The target is the ATP-dependent Clp protease adapter protein ClpS from Nostocales.

Target sequence: MSVETIEKRSTTRKLAPQYRVLLHNDDYNSMEYVVQVLMTTVPSITQPQAISIMMEAHTNGLALVITCAQEHAEFYCETLKSHGLSSTIEPDE

Starting nanobody (VHH), numbered sequentially along the chain: QVQLQESGGGLVQPGGSLRLSCAASGDLSWIIETGWYRQAPGHQRELVAVKDFRGNTKYTESVKGRFTISRDNARKMVYLQMNSLKPEDTAVYYCNARRLRADGPELDYEDYWGQGTQVTVSS

A model of the two together, with the target as the first chain:
Amino acid sequence: MSVETIEKRSTTRKLAPQYRVLLHNDDYNSMEYVVQVLMTTVPSITQPQAISIMMEAHTNGLALVITCAQEHAEFYCETLKSHGLSSTIEPDE
Amino acid sequence: QVQLQESGGGLVQPGGSLRLSCAASGDLSWIIETGWYRQAPGHQRELVAVKDFRGNTKYTESVKGRFTISRDNARKMVYLQMNSLKPEDTAVYYCNARRLRADGPELDYEDYWGQGTQVTVSS
Repeated sequence: MSVETIEKRSTTRKLAPQYRVLLHNDDYNSMEYVVQVLMTTVPSITQPQAISIMMEAHTNGLALVITCAQEHAEFYCETLKSHGLSSTIEPDE
Repeated sequence: QVQLQESGGGLVQPGGSLRLSCAASGDLSWIIETGWYRQAPGHQRELVAVKDFRGNTKYTESVKGRFTISRDNARKMVYLQMNSLKPEDTAVYYCNARRLRADGPELDYEDYWGQGTQVTVSS
């Protein structure tokens, strides 16, 4: 086993590919519902953050919910959609 | 419903200071902006200082550098520190809270007002 092999196996600082989870404008659900779904779907989001995300999506058509690893981004996006919200993901770059 | 109660007004000499307080109660969950407005006799009510839920502040030009808005979320209080007071600052000062009506899909706001507190600056 080479020293180079050990160093590659110890790349603990390498981040998984990052994705942006996006919320799109919603003309049908109440703002209270949108905020509630955001907070239950992504537990790290506080109420002020959820309100800001919802207001940005409403005014600009699109808002960033969170940036995270692809597996989590796909889960969040599908969960948001399962609750009737419009969501997509895209690579962070 | 949101209820607002101002205090701290009074008579002060030019160059003096006052600190206004506003106690908020009721359903505060959707308050997106709080602040202070004032109205002198014969004039329209005007913005003095506001602070939004993100912490951004806005001041009318005539009070910049002299007045400071602050907020204590735990005590549900909004304050206005007024320094270097001038006779033209004489007015009734009103606490305001702007609530987002969140039960529908559209951005729609409702303003709540306190009863006002008189500030009089005279020599």

Every effect described here rests on how a structure prediction model rates the interface, so structures and outcomes are computed, not measured.

## Step 1: W30L/R54K/P105T/Y109W

The nanobody with W30L/R54K/P105T/Y109W is predicted to bind far worse than the starting design, which remains the parent. In the parent, W30 in CDR1 lies against target E32, V35 and I51, and R54 in CDR2 hydrogen-bonds to target S52. In CDR3, P105 rests on target D27 and Y28, while Y109 grazes target M55. The variant cannot be placed reliably, so the loss is not traceable to one replacement.

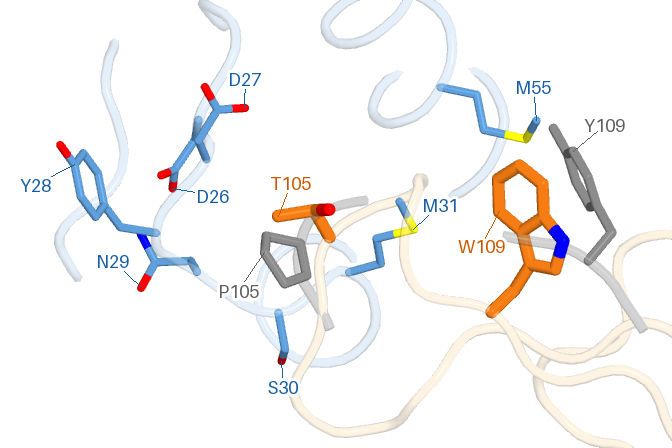
P105T and Y109W near target D27, Y28 and M55, with old side chains in gray, new ones in orange and target residues in blue. Each close-up shows one of several predicted models, with close polar atoms joined by dashes; the text follows the consensus of the predictions, so the two can differ.

## Step 2: A102K

Predicted affinity increases with A102K in CDR3, and this variant becomes the parent. Alanine already touches target E32 and forms backbone hydrogen bonds with target M31 and E32. Lysine keeps these and adds a salt bridge to the E32 carboxylate, a likely source of the gain. Elsewhere, binder W30 gains contact with target M31, L100 with target M55 and R54 with target E56, while F53 leaves target P48.

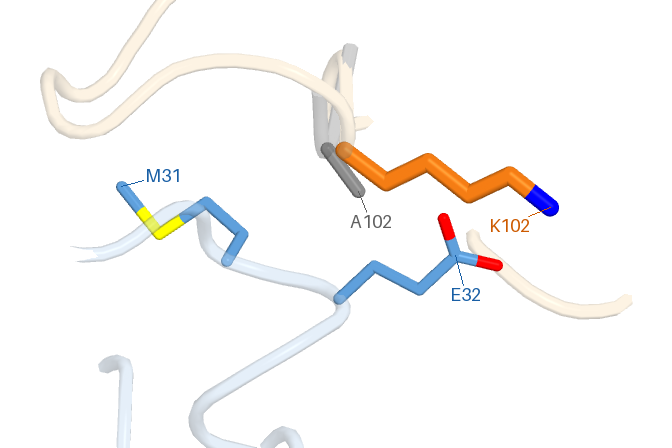
A102K beside target M31 and E32.

## Step 3: P105I

P105I scores far below the parent and is dropped. The CDR3 proline sits against target loop residues D27 and Y28, and with isoleucine no dependable binding pose emerges. Proline restricts the backbone, so it may help hold the loop's shape in this particular sequence.

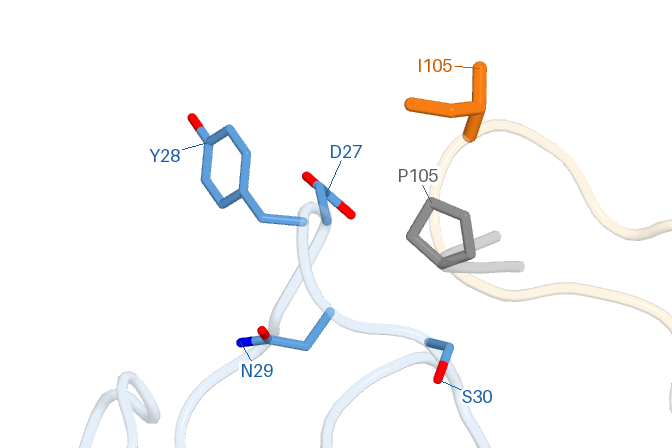
P105I laid onto the parent's pose, near target D27 and Y28.

## Step 4: F53L/R54D/P105I/E106R

With F53L/R54D/P105I/E106R, predicted affinity is much higher, and all four replacements are carried forward. In CDR2, F53 lies on target S52, M55 and E56, whereas L53 settles against the nonpolar P48 and I51. R54 gives up its salt bridge to target E56 and hydrogen bond to T59, and D54 bonds to target S52 instead. The backbone of binder S29 gains a hydrogen bond to target Q47.

In CDR3, I105 covers target D27 and Y28 as proline does, and R106 makes only glancing contacts. P105I is very costly alone in step 3, so its effect evidently depends on the accompanying replacements.

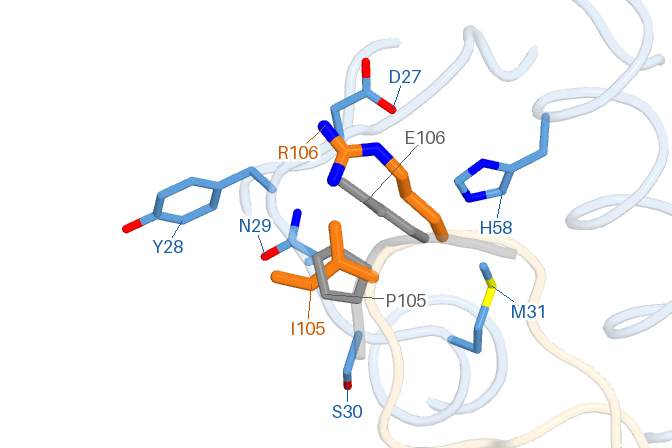
P105I and E106R with target D27, Y28, M31 and H58.

## Step 5: I32L/I105T/R106L/L107V

Predicted affinity decreases sharply with I32L/I105T/R106L/L107V, so the parent stays. Binder L32 still meets target M55, V107 keeps target M31 and H58 while adding M55, and position 106 remains peripheral. The clearest change is at 105, where the smaller, polar threonine only skims the target loop that isoleucine rests on. That looser fit may account for part of the loss.

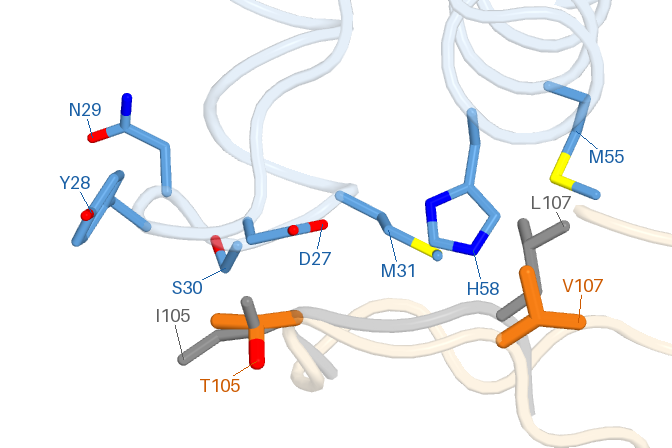
I105T and L107V with target D27, Y28, M31, M55 and H58.

## Step 6: L53Q/K102Y/I105H/Y109M

L53Q/K102Y/I105H/Y109M is predicted to bind much worse and is not kept. Its position on the target is uncertain, so only the parent's contacts offer clues. Tyrosine lacks the charge that pairs K102 with target E32, and glutamine puts a polar amide where L53 meets target P48 and I51. The side chains facing target Y28 and M55 change too.

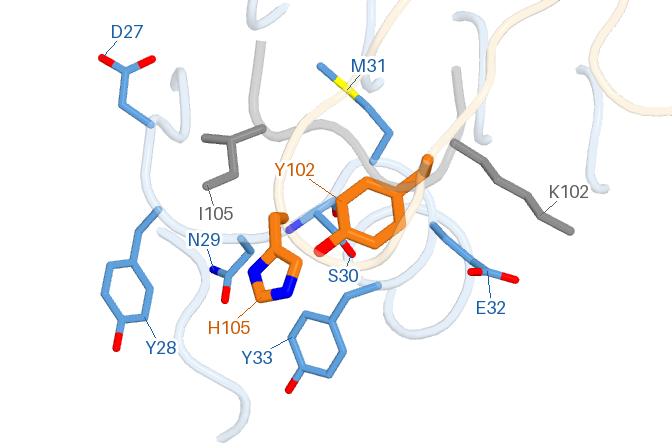
K102Y and I105H overlaid on the parent's pose, near target D27, Y28 and E32.

## Step 7: W30Y/L53F/K102A/I105G

The combination W30Y/L53F/K102A/I105G scores far below the parent, which is retained. No reliable complex is predicted. Alanine cannot form the salt bridge to target E32, glycine has no side chain to lay on target D27 and Y28, and tyrosine offers less surface than W30 to target M31, E32, V35 and I51. Any of these could contribute, as could the bulkier residue at binder position 53.

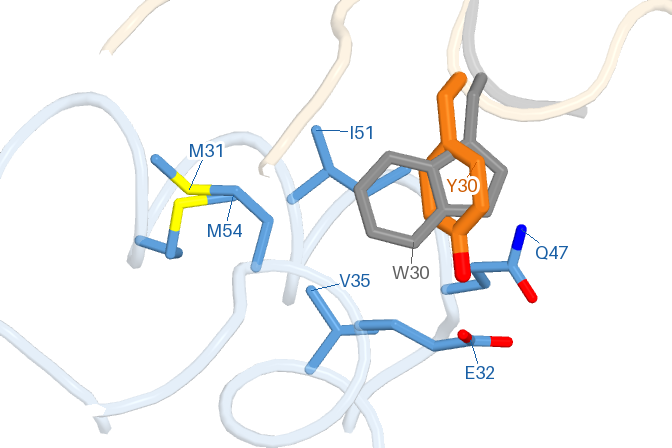
W30Y placed on the parent's pose, among target M31, E32, V35 and I51.

## Step 8: R101G/D103S/I105V/Y109K

Predicted affinity is lower for R101G/D103S/I105V/Y109K, and these CDR3 replacements are discarded. Binder positions 101 and 103 stay marginal, and V105 preserves the contact with target D27 and Y28. K109, however, only brushes target M55, on which the parent's tyrosine rests. Aromatic rings pair well with methionine, so this loss may matter, as may extra loop flexibility from G101.

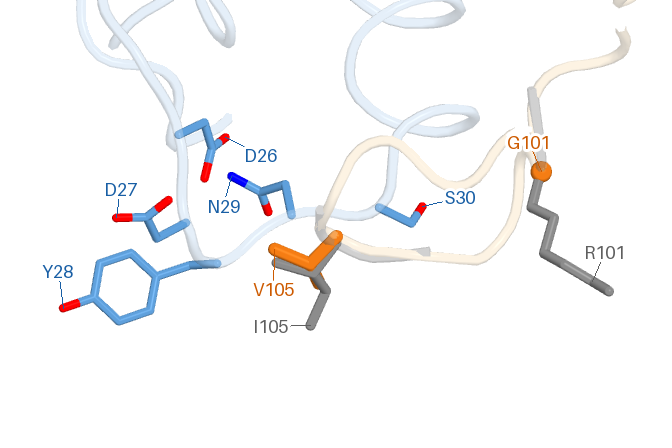
I105V and R101G with the target loop from D26 to S30.

## Step 9: W30Y/R101S/K102A/R106D

W30Y/R101S/K102A/R106D brings a large decrease in predicted affinity and leaves the parent in place. The variant has no trustworthy pose. Like step 7, it removes both the CDR1 tryptophan and the lysine that pairs with target E32. It also strips three positive charges from CDR3 and adds a negative one, which probably suits the target's acidic D27 and E32 poorly.

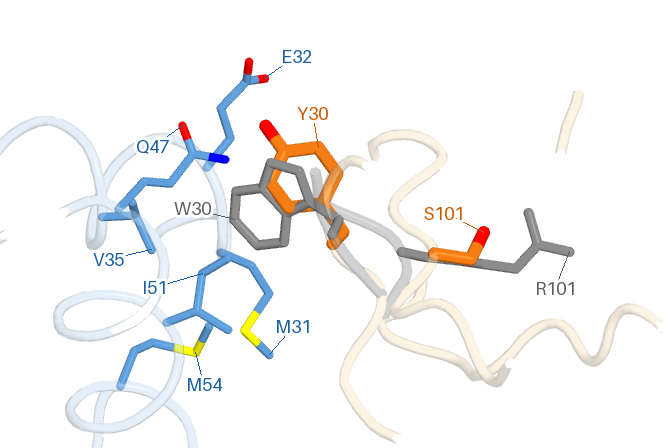
W30Y and R101S superimposed on the parent's pose, with target M31, E32, V35 and I51.

## Step 10: D54F/L100Y/K102T/Y109F

The D54F/L100Y/K102T/Y109F variant is predicted to bind far worse and is set aside. Its new contacts cannot be assigned with confidence. Phenylalanine cannot reproduce the side-chain hydrogen bonding of D54, which faces target S52, and threonine cannot form a salt bridge with target E32. Binder L100 and Y109, both lying against target M55, are altered at the same time.

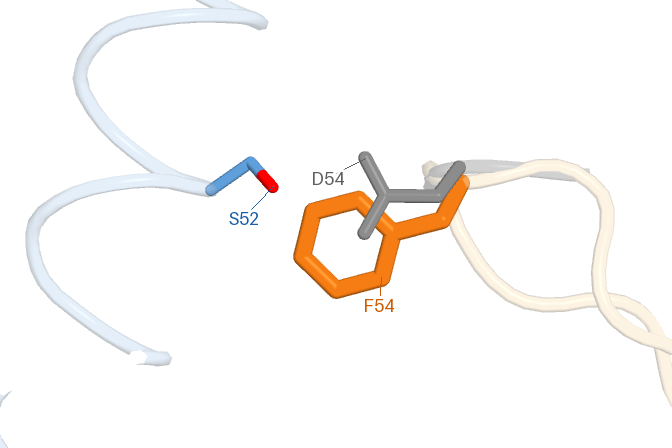
D54F laid onto the parent's pose beside target S52.

## Step 11: W30M/L53Q/D54V/R101W

For W30M/L53Q/D54V/R101W, predicted affinity is much lower, and the parent is unchanged. No clear binding mode emerges even though K102 is present. In the parent, W30 and L53 together cover a nonpolar target patch that includes V35, P48 and I51. A flexible methionine and a polar glutamine plausibly cover it less well, and the valine side chain cannot hydrogen-bond to target S52.

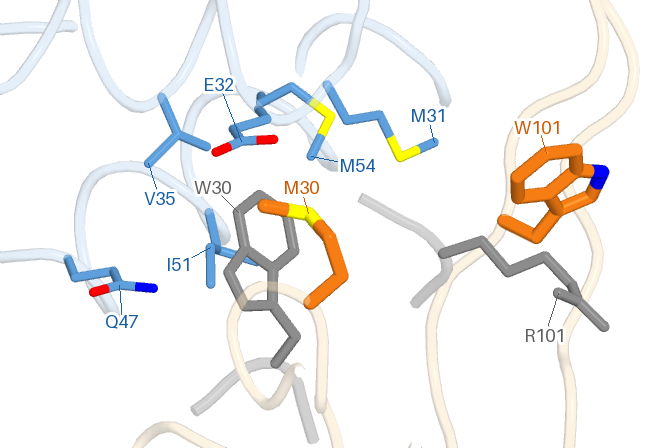
W30M and R101W with target M31, E32, V35 and I51.

## Step 12: S29A/K102I/D103E/R106E

S29A/K102I/D103E/R106E scores far below the parent and goes no further. I102 still touches target E32 but loses the salt bridge and both backbone hydrogen bonds to target M31 and E32. Binder position 29 loses its backbone bond to target Q47, and W30 comes away from target M31. Neither new glutamate makes a firm contact. The lost polar bonds are a likely cause, though none is tested separately here.

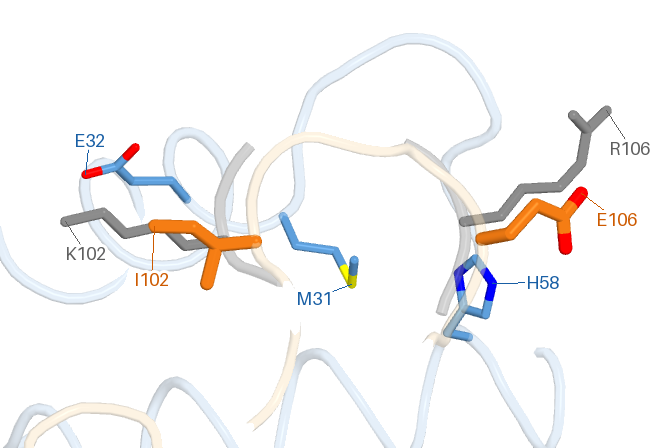
K102I and R106E near target M31, E32 and H58.

## Step 13: D54E/K102R/R106K/L107I

Predicted affinity decreases with the conservative set D54E/K102R/R106K/L107I, which is not adopted. R102 keeps the positive charge, yet lacks the salt bridge to target E32 and the backbone bond to target M31, suggesting that side-chain geometry matters as well. E54 touches target S52 without a hydrogen bond, and binder S29 loses its bond to target Q47. I107 keeps leucine's contacts, and a new salt bridge from K106 to target D27 does not make up the difference.

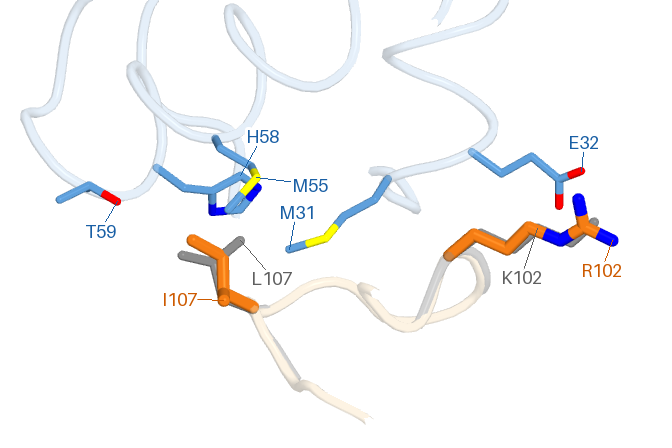
K102R and L107I with target M31, E32, M55 and H58.

## Step 14: K102A

K102A alone is predicted to bind worse, so lysine stays. The backbone hydrogen bonds to target M31 and E32 survive, but the salt bridge disappears, and binder W30 and L107 both lose their packing against target M31. This mirrors step 2 and supports a contribution from the lysine side chain in two different parents.

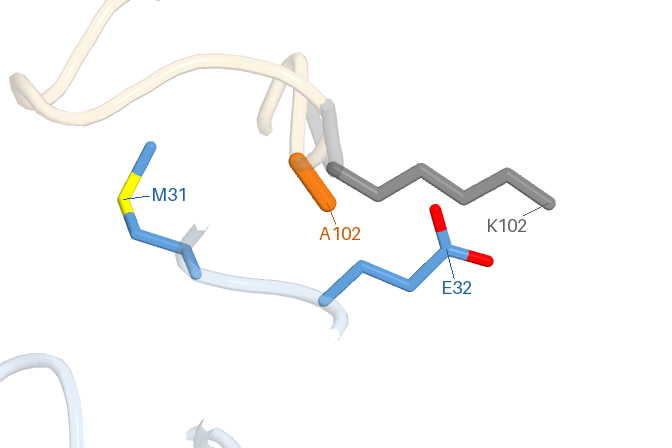
K102A beside target M31 and E32.

## Step 15: I32W/G104S/L107I/D108S

I32W/G104S/L107I/D108S scores above the parent and takes its place. In CDR1, I32 reaches only target M55, while the larger W32 spans I51 and M55. In CDR3, S104 keeps the backbone bond to target M31, I107 trades target M31 for M55 while holding H58, and S108 just reaches target M31. Binder I105 extends to target N29, and binder S29 loses its bond to target Q47. Fuller coverage of the nonpolar helix face may explain the gain, but no single replacement is isolated.

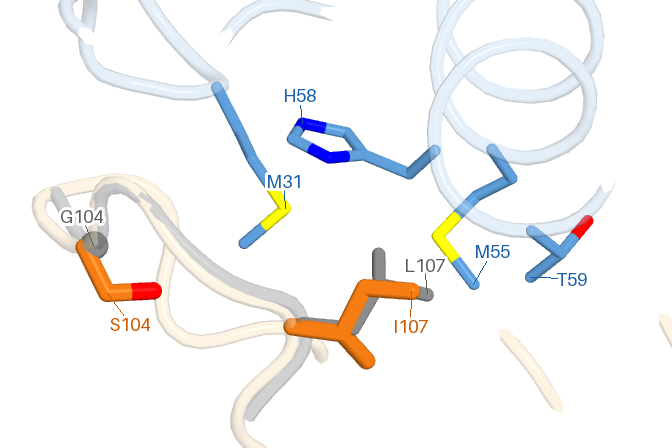
L107I and G104S with target M31, M55, H58 and T59.

## Step 16: S104N

Predicted affinity is about the same with S104N, and the parent keeps serine. Asparagine makes the same backbone hydrogen bond to target M31, as glycine does in the previous parent. A contact made through the main chain may leave some freedom in the side chain.

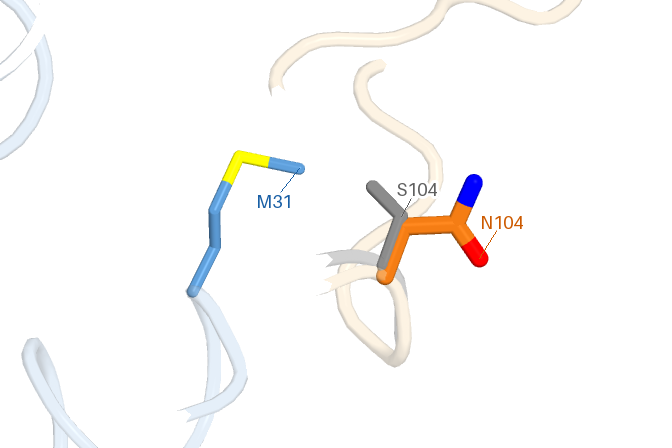
S104N next to target M31.

## Step 17: W32I/S104G/I105G/I107L

The W32I/S104G/I105G/I107L variant is predicted to bind much worse and is dropped. Binder I32 no longer reaches target I51, and G105 retains only faint contacts in place of isoleucine's packing on target D27, Y28 and N29. The backbone bonds from position 104 to target M31 and from K102 to target E32 also vanish, although L107 gains one to target H58. Three replacements restore residues of the previous parent, which casts suspicion on I105G: adjacent glycines may leave CDR3 too mobile.

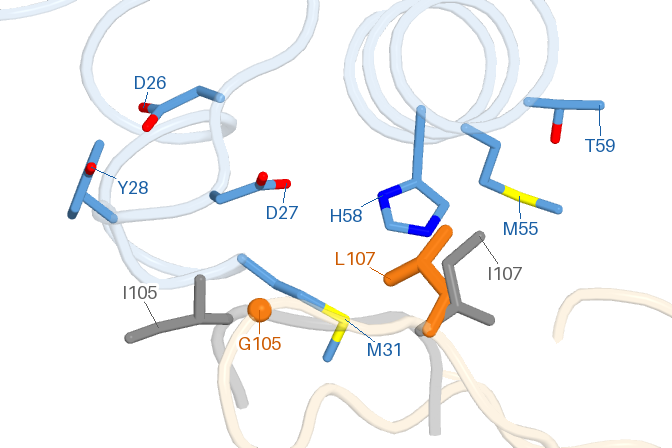
I105G and I107L with target D27, Y28, M31, M55 and H58.

## Step 18: W32I/I105V/R106D/S108D

With W32I/I105V/R106D/S108D, predicted affinity is far lower, and the parent stands. The smaller I32 and V105 lose target I51 and N29, respectively, and D106 places a negative charge close to target D27. Binder L53 slips off target P48, I107 shifts from target M55 to M31, and S29 regains its bond to target Q47. Thinner packing and charge repulsion are both plausible causes.

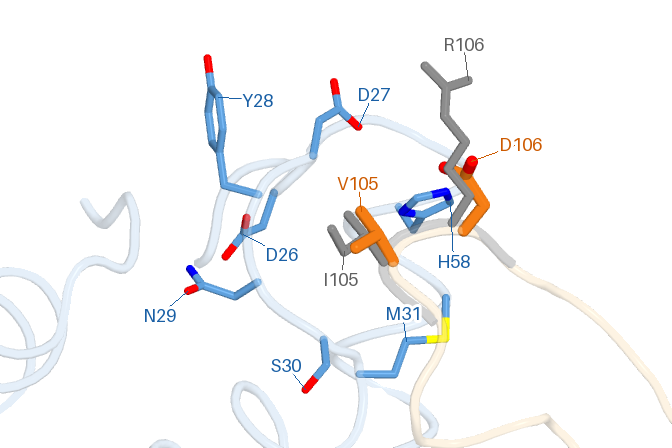
I105V and R106D near target D27, Y28, N29 and H58.

## Step 19: D103L

D103L scores about level with the parent and is not carried forward. The CDR3 aspartate only grazes target S30, and leucine only grazes target S30 and E32. Swapping a charged side chain for a nonpolar one to so little effect suggests that this position lies at the rim of the interface.

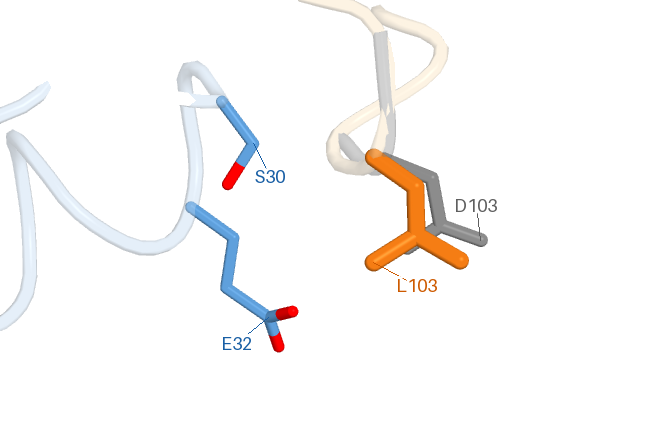
D103L near target S30 and E32.

## The resulting design

The best design overall comes from step 15 and is predicted to bind far better than the start, with a confidently modelled interface. It carries I32W/F53L/R54D/A102K/G104S/P105I/E106R/L107I/D108S, accumulated in steps 2, 4 and 15.

Final sequence: QVQLQESGGGLVQPGGSLRLSCAASGDLSWIWETGWYRQAPGHQRELVAVKDLDGNTKYTESVKGRFTISRDNARKMVYLQMNSLKPEDTAVYYCNARRLRKDSIRISYEDYWGQGTQVTVSS

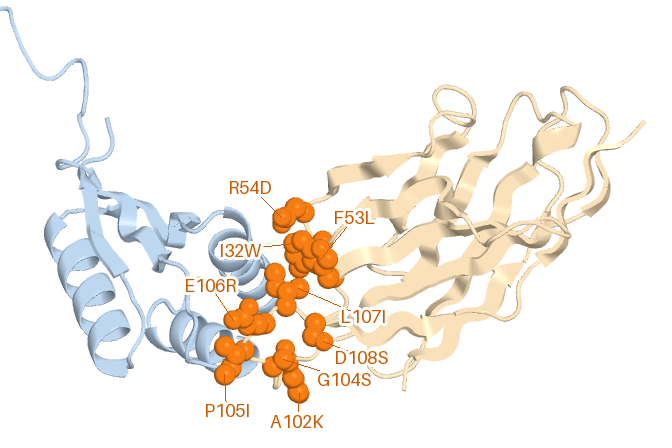
The whole final complex, with the target in pale blue, the binder in pale orange and side chains that differ from the start as orange spheres.

## What ClpS wants from a binder

The predictions favor broad nonpolar coverage of the target's helices. Binder W30 covers target M31, E32, V35 and I51, W32 spans target I51 and M55, and L53 meets target P48 and I51. From CDR3, L100 lies on target M31 and M55, and I107 on target M55 and H58. Support for these aromatic and aliphatic choices comes from contacts and combined replacements, so their individual shares are unknown.

The best-isolated preference is for lysine at binder position 102, paired with target E32. The favored design also has backbone hydrogen bonds from positions 102 and 104 to target E32 and M31, and a short polar side chain, D54, bonded to target S52. Isoleucine at 105 fits target D27 to N29, but succeeds only after arriving with the other step 4 replacements. Leucine at 103 and asparagine at 104 are each tolerated.

The predictions argue against giving up K102, and arginine does not reproduce its contacts in the one variant tried. Every variant that replaces W30, exchanges I105 for a smaller or polar residue, or introduces an acid at 106, near target D27, also has lower predicted affinity, although each of those changes comes with others.